# Substitutions in a two-helix minibinder against a Eubacteriales nucleoside-triphosphatase

Target nucleoside-triphosphatase: MEIKNVFVTGRKKCGKSTLINNILNELNITYSGYRTLPYYINNVQQGFYIHGYIENENICKPISVKIQDYKMVPIIETFEFIGVDILKKSIEASNSKLILLDEIGFLEKEAYKFKKEIIRCLDNNKFVLGVLRKMNDEFLNYIKGREDTLVIDIENIDYKDRKEMLKNIVNILKKEEINT

Starting 67-residue minibinder: MSVKELFEKEFEELVKKARELMNEFDEKSKGLSEEEREEIEEILIELIKKPLNLLMKARNLYERENQ

Folding the sequences together gives this model.
């Protein structure tokens, strides 16, 4: 089975976003998909936004609200409307062969249409690069167990080995379908 | 005020009320066991989650119909 989906995982602040950005910069290609990014007011995190990467669209919508320390309330409707639209357009986009899924975690636990579109992205012939939350969850375990999917835990990988890993990931995602 | 601004204002108000509720509950429930607090907090979180999601659903439908 040929690997077409690559995910990075690890605990918070272990460099997942930095590695993803370095991979995308090295690839230097047009990509679609999404990122989940925190937003702040006066340096206090308010929650997360989903940022969509669809040509000619500027998509940025809330997917969670921080109510208390350690308590985040998900906005499932953003995933089910905006998130689904982002992924459908990412599958259909003719100018992109890479779909970014950063991050697949627990906020979308009850977003069944969005999770279905994630699976469609993984089943599609486009490459996927993403971040997978490190947790025991049926949906996340299904993704990890796919034969077309590589999940790399970077918690235990030092800086030098991360550079080698970056090269390997870039080679996977640059692979041309010469034999197809 | 535009309909978009109305949705943004109502979203901010719901978030503010949610934070006040959780903070006030934390302060007034110190006589409960941790298990009792967690059980009630789970219910309060559901009460907070539903209106936020309904408001976002309405906003998403409005924006789709007015693109």

The site on the target ran from hydrophobic Pro62, Val65, Ile67, Val73 and Ile75 to a helix bearing Glu77, Phe81 and Ile82, with polar residues such as Gln46, Lys61, Gln68 and Lys71 around it. All structures and outcomes here were computed, and none was measured experimentally. Each candidate was built from and compared with the reference, the best design up to that point.

## The target's strands and their surroundings

V15M/R19Y/N23T/E41D sent computed binding sharply down. Binder Arg19 had hydrogen-bonded to target Gln46 and the Lys66 backbone, whereas tyrosine only lay against target Ile67 and Gln68. The other three positions kept or gained contacts, so losing arginine's hydrogen bonds was a plausible cause, though not an isolated one.

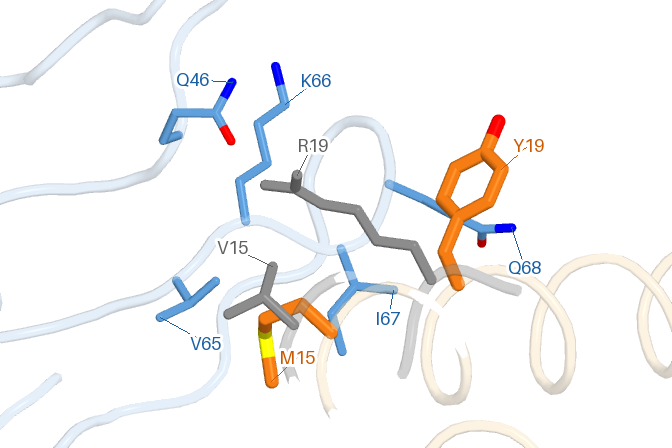
R19Y and V15M, with old side chains in gray and new ones in orange, beside target Gln46, Val65, Lys66, Ile67 and Gln68 in blue. The close-ups each come from a single predicted structure, whose polar contacts are dashed; the text goes by what most predictions agree on, which may be fewer bonds.

I45L/R59Y/Q67K was expected to enhance affinity and became the reference. Binder Arg59 had placed a positive charge near target Lys61, and tyrosine replaced that likely repulsion with a hydrogen bond. Binder positions 45 and 48 shifted their packing from target Val73 to Ile67. Either change could have helped, apparently outweighing the new like-charge pairing of binder Lys67 with target Lys89.

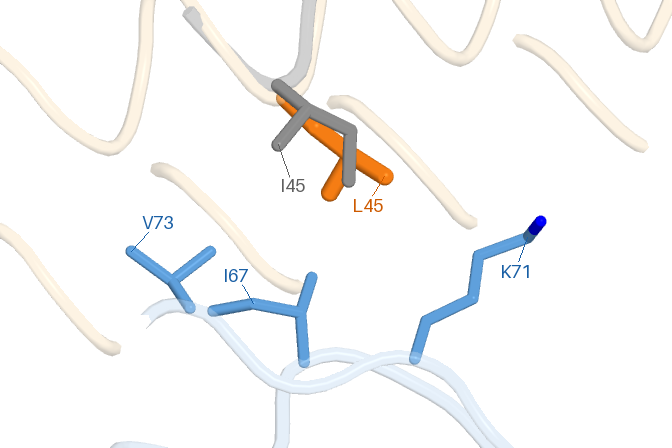
I45L beside target Ile67, Lys71 and Val73.

With D26N/K57R, computed binding stayed about level, and the reference stood. Binder Arg57 added a salt bridge to target Glu77 and contact with Phe81, while binder Asn26 lost aspartate's hydrogen bond to target Gln68. A gain and a loss may have cancelled, or both may have been small.

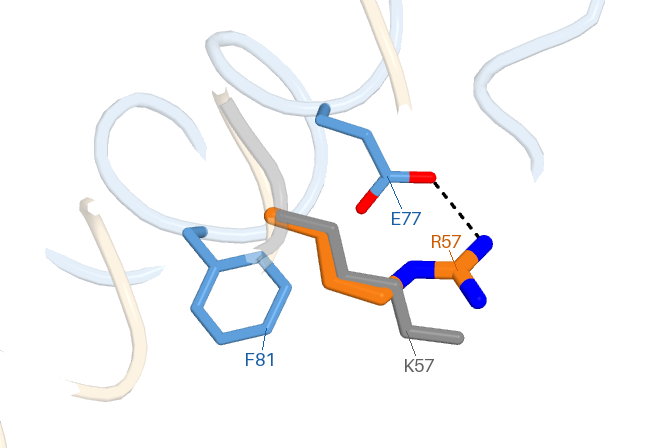
K57R beside target Glu77 and Phe81.

The candidate M22D/E41F/L45A/N60T was expected to reduce affinity greatly. Binder Ala45 was too short to keep leucine's contact with target Ile67, binder Phe41 gave up the salt bridge to target Lys71, and binder Thr60 lost a hydrogen bond to the target's Glu77 backbone. Binder Asp22 did pair with target Lys71, but it put a charge against hydrophobic Ile67, probably at a cost in lost hydration.

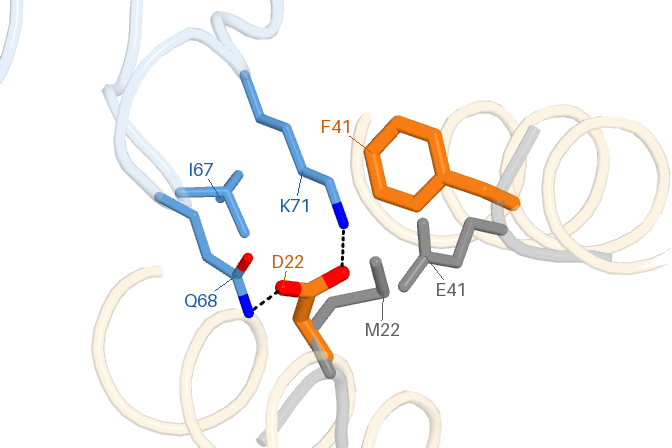
M22D and E41F with target Ile67, Gln68 and Lys71.

Computed binding went far down with F11L/K57T. Binder Phe11 had rested on target Val65 and Ile75, but the smaller leucine merely brushed Pro62. Binder Thr57 likewise fell short of the packing lysine had made on target Glu77. Both helices thus lost contact, suggesting that reach mattered at one or both positions.

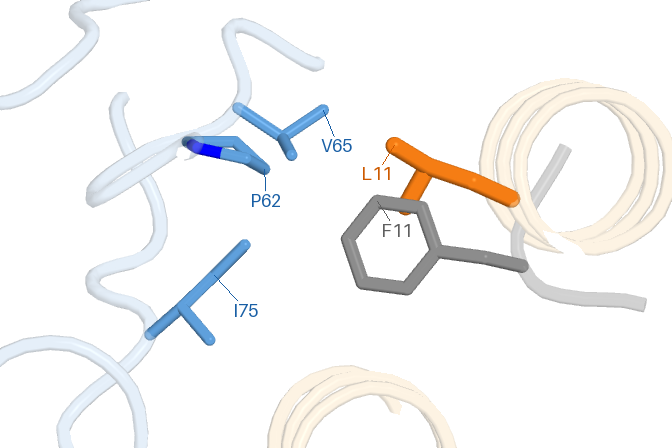
F11L near target Pro62, Val65 and Ile75.

R19Y/K49M brought a large drop in computed binding. Binder Tyr19 found a hydrogen bond to target Asp69, but again lacked those to Gln46 and Lys66. Binder Met49 retained contact with target Val73 while losing Pro74 and the Glu110 salt bridge. Lysine probably suited this spot because it combined a greasy stem with a charged tip.

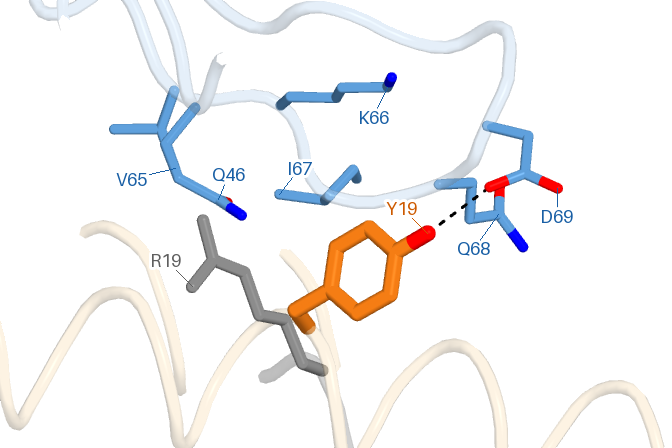
R19Y among target Gln46, Lys66, Ile67, Gln68 and Asp69.

For F11W/E41D, computed binding went up, and both substitutions were carried forward. The broader ring of binder Trp11 covered target Pro62 as well as Val65 and Ile75. Binder Asp41 simply preserved the salt bridge to target Lys71, making tryptophan the likelier contributor, although the two were not tested separately.

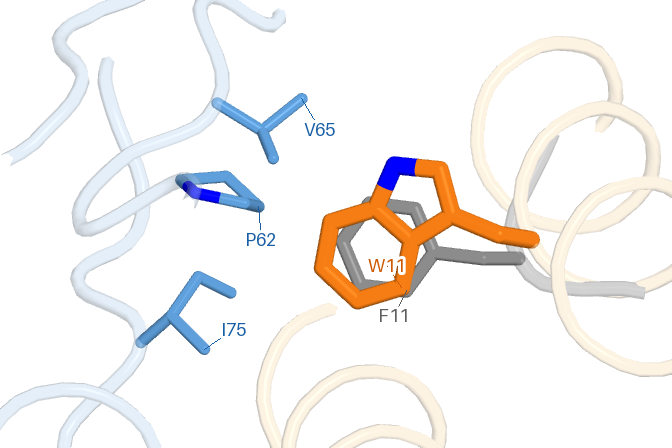
F11W with target Pro62, Val65 and Ile75.

## Target Ile75 and the adjoining helix

L52P/L61N/R64Q was expected to reduce affinity. Binder Leu52 had packed against target Ile75 and binder Leu61 against target Phe81, and their replacements hardly reached these partners. Binder position 64 had little contact to lose. Proline also lacks the backbone hydrogen that a helix uses for bonding, so it may have disturbed the binder's second helix.

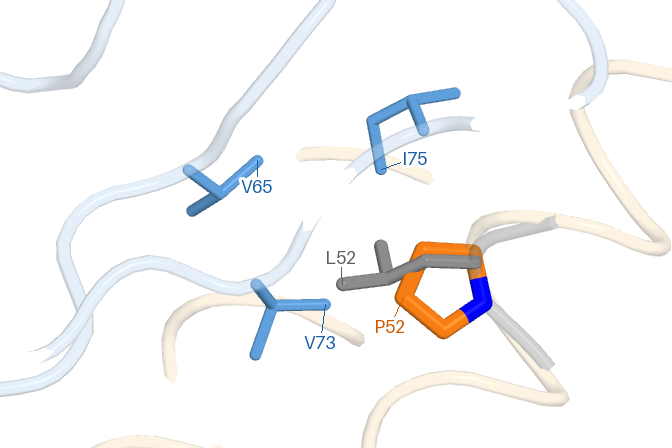
L52P near target Val65, Val73 and Ile75.

S2T/A18G/K57R/N60L raised computed binding and became the new reference. Binder Leu60 traded asparagine's hydrogen bond to the target's Glu77 backbone for hydrophobic contact spanning Phe81 and Ile82. Binder Arg57 again bridged to target Glu77 and touched Phe81, while binder positions 2 and 18 made little or no contact. Since K57R had brought no net gain earlier, leucine's fit to this nonpolar patch was the more likely explanation.

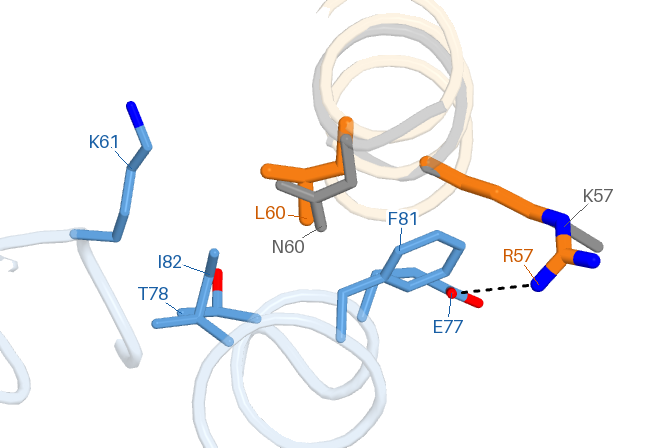
N60L and K57R beside target Glu77, Phe81 and Ile82.

Computed binding went down with W11F/N23D/N53Q. Binder Phe11 no longer covered target Pro62, while binder Asp23 kept a hydrogen bond to target Gln68. Binder Gln53 preserved the bonds to the target backbone at Pro74, Ile76 and Glu77, but its packing moved from Glu77 to Ile76. The smaller ring, the added charge or the longer amide could each have cost something.

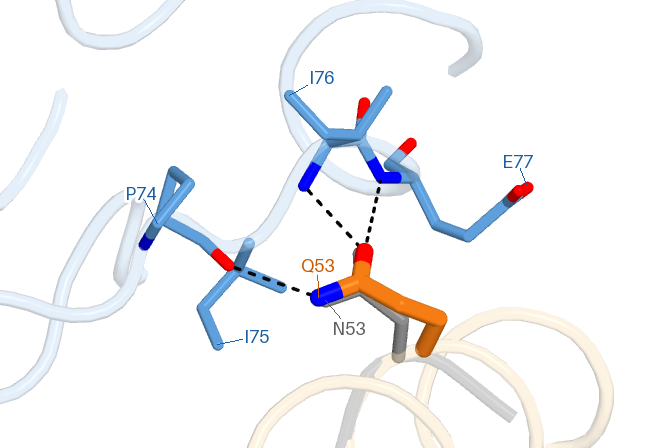
N53Q along target Pro74, Ile75, Ile76 and Glu77.

V15L/R57P/Y59I was expected to reduce affinity severely. The binder settled into a different pose, with its Ile59 against target Ile41 and its Leu15 off target Val65. Binder Pro57 kept none of arginine's contacts with target Glu77 and Phe81. Helix distortion by proline was a reasonable suspect, but the rearrangement obscured individual effects.

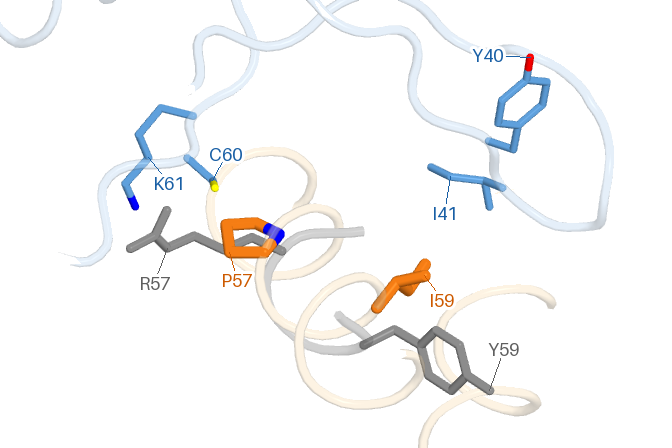
R57P and Y59I near target Tyr40, Ile41, Cys60 and Lys61, with the old binder superimposed on the new pose.

With K49H/N53G/E63Q, computed binding fell steeply. The binder could not be placed reliably, so only the old contacts offered clues. Its Lys49 and Glu63 had formed salt bridges to target Glu110 and Lys61, and its Asn53 had hydrogen-bonded to the target backbone. Glycine has no side chain to make those bonds and also tends to loosen helices.

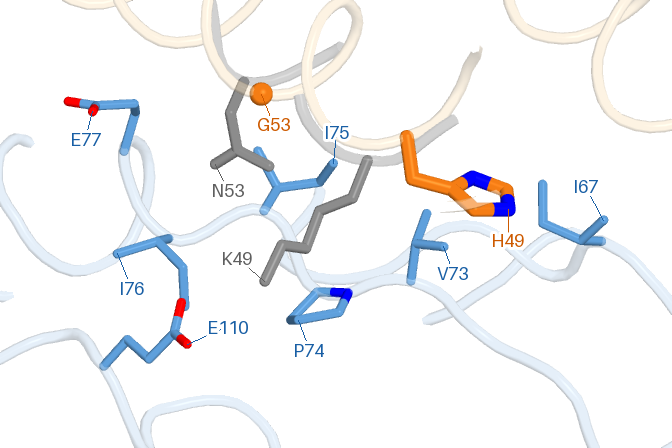
K49H and N53G overlaid on the reference pose, near target Pro74, Ile76, Glu77 and Glu110.

K17R/R57K/E65A left predicted affinity essentially unchanged and was not adopted. Binder positions 17 and 65 made no lasting target contact. Binder Lys57 still lay against target Glu77 and Phe81 without arginine's salt bridge, which suggested that the bridge added little.

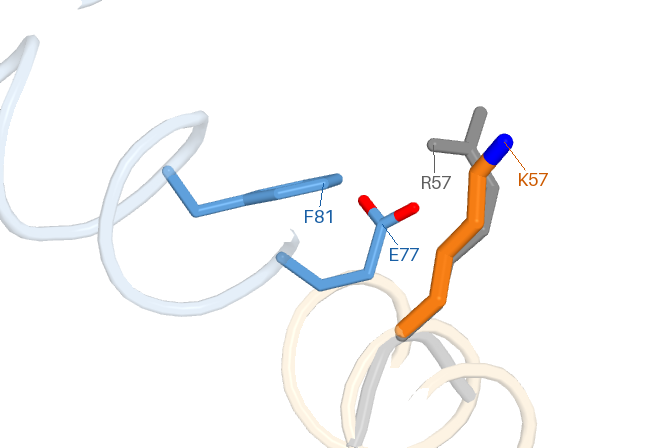
R57K next to target Glu77 and Phe81.

## Between target Pro62 and Ile67

W11L/M22N/N53F drove computed binding far down. Binder Leu11 only grazed the target patch that tryptophan had covered, and binder Phe53 could not reproduce asparagine's hydrogen bonds to the target backbone. Binder Asn22 hydrogen-bonded to target Gln68 and Lys71, but if those bonds helped, they evidently did not offset the losses.

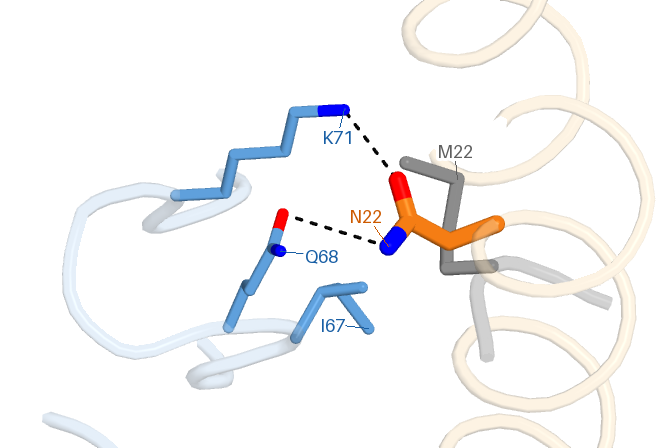
M22N beside target Ile67, Gln68 and Lys71.

M56H/R57M was expected to reduce affinity substantially. Binder His56 stayed on target Pro62 and Ile75 and exchanged contact with Glu77 for a hydrogen bond to Thr78. Binder Met57 kept its packing but lost the salt bridge. The contacts alone did not explain so large a drop. Because Lys57 had managed without that bridge, the likelier problem was a rigid, polar ring replacing flexible methionine in a hydrophobic spot, though the lost positive charge may also have mattered.

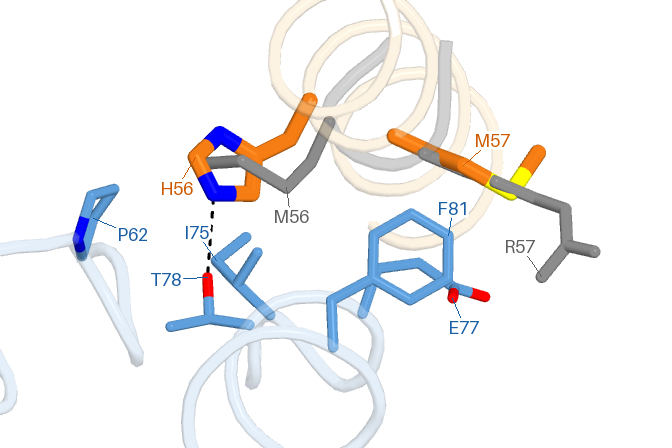
M56H and R57M with target Pro62, Ile75, Glu77, Thr78 and Phe81.

For W11V/M22N/N53V/M56H, computed binding went down a long way, and no dependable pose emerged. In the reference, binder Trp11, Met22 and Met56 had together covered target Pro62, Val65, Ile67 and Ile75, while binder Asn53 held the target backbone. Replacing them together probably removed too much hydrophobic contact and hydrogen bonding to define a placement.

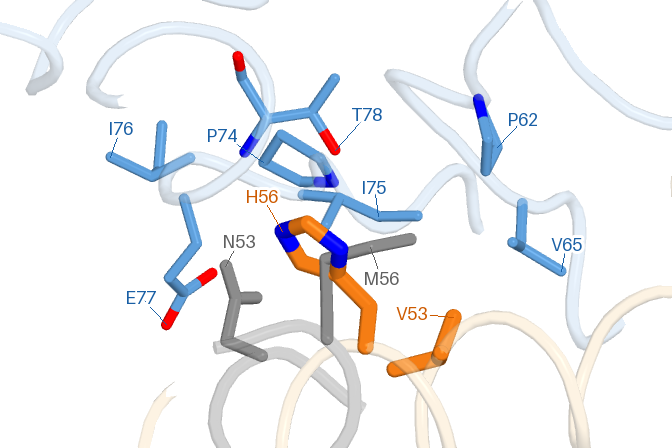
M56H and N53V near target Pro62, Pro74, Ile75 and Glu77.

## Target Phe81 and Pro62

R57K/L61E made no appreciable difference to computed binding, and the reference was kept. Binder Lys57 again lost only the salt bridge to target Glu77. Binder Glu61 leaned on target Phe81 as leucine had, joined by binder Arg64, so glutamate's carbon stem seemed sufficient there.

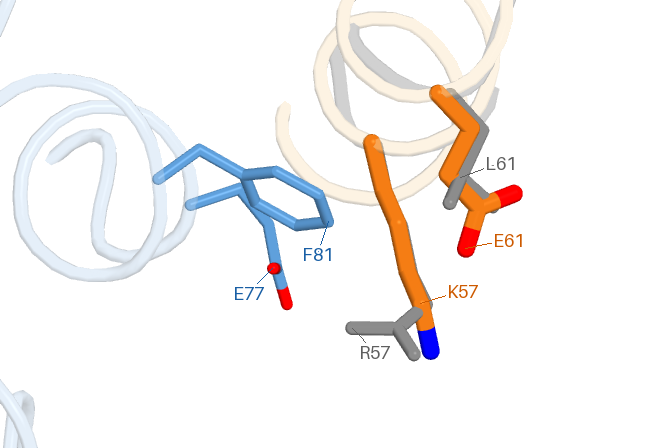
R57K and L61E beside target Glu77 and Phe81.

With W11F/P51D/L54R/L61E, predicted affinity held about steady, so nothing was carried forward. Binder positions 51 and 54 stayed clear of the target, and binder Glu61 still met target Phe81. This time binder Phe11 reached target Pro62 as well as Val65 and Ile75, suggesting that either aromatic ring could serve when it covered the whole patch.

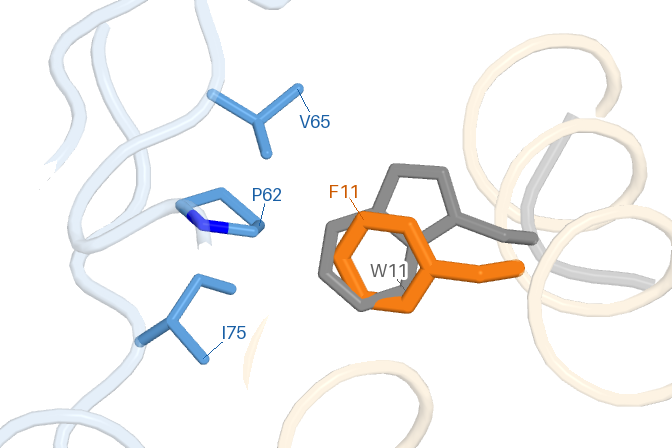
W11F with target Pro62, Val65 and Ile75.

## The whole interface

The best design came from the S2T/A18G/K57R/N60L candidate, which also carried I45L/R59Y/Q67K and F11W/E41D. Its computed binding was far above that of the start, and its interface was predicted with confidence.

Final sequence: MTVKELFEKEWEELVKKGRELMNEFDEKSKGLSEEEREEIDEILLELIKKPLNLLMRAYLLYERENK

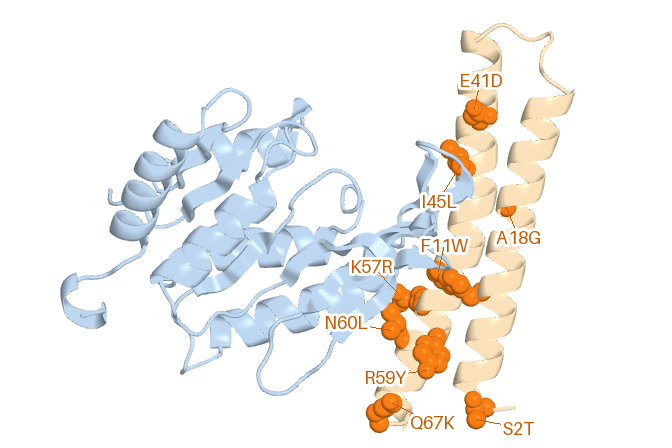
The final complex, with the target in pale blue, the binder in pale orange and side chains that differ from the start as orange spheres.

The predictions favored broad nonpolar coverage of the target. That meant an aromatic ring at binder position 11 over target Pro62, Val65 and Ile75, with binder Met56 alongside, binder Met22 and Leu45 on target Ile67, and binder Leu60 on target Phe81 and Ile82.

They also favored keeping the polar anchors: binder Arg19 for target Gln46 and the Lys66 backbone, binder Asn53 for the target backbone between Pro74 and Glu77, and binder Lys49 for target Glu110. Acids at binder positions 41 and 63 matched target Lys71 and Lys61, and a neutral residue at binder 59 avoided a like charge. Binder position 57 accepted lysine or arginine, and 61 leucine or glutamate.

Predicted affinity was lower in candidates with a smaller aliphatic residue at binder position 11, tyrosine at 19, polar replacements for either methionine, any tested substitute for Asn53, or a new proline in the second helix. Since substitutions always came in groups, these preferences remained inferences from the computed outcomes.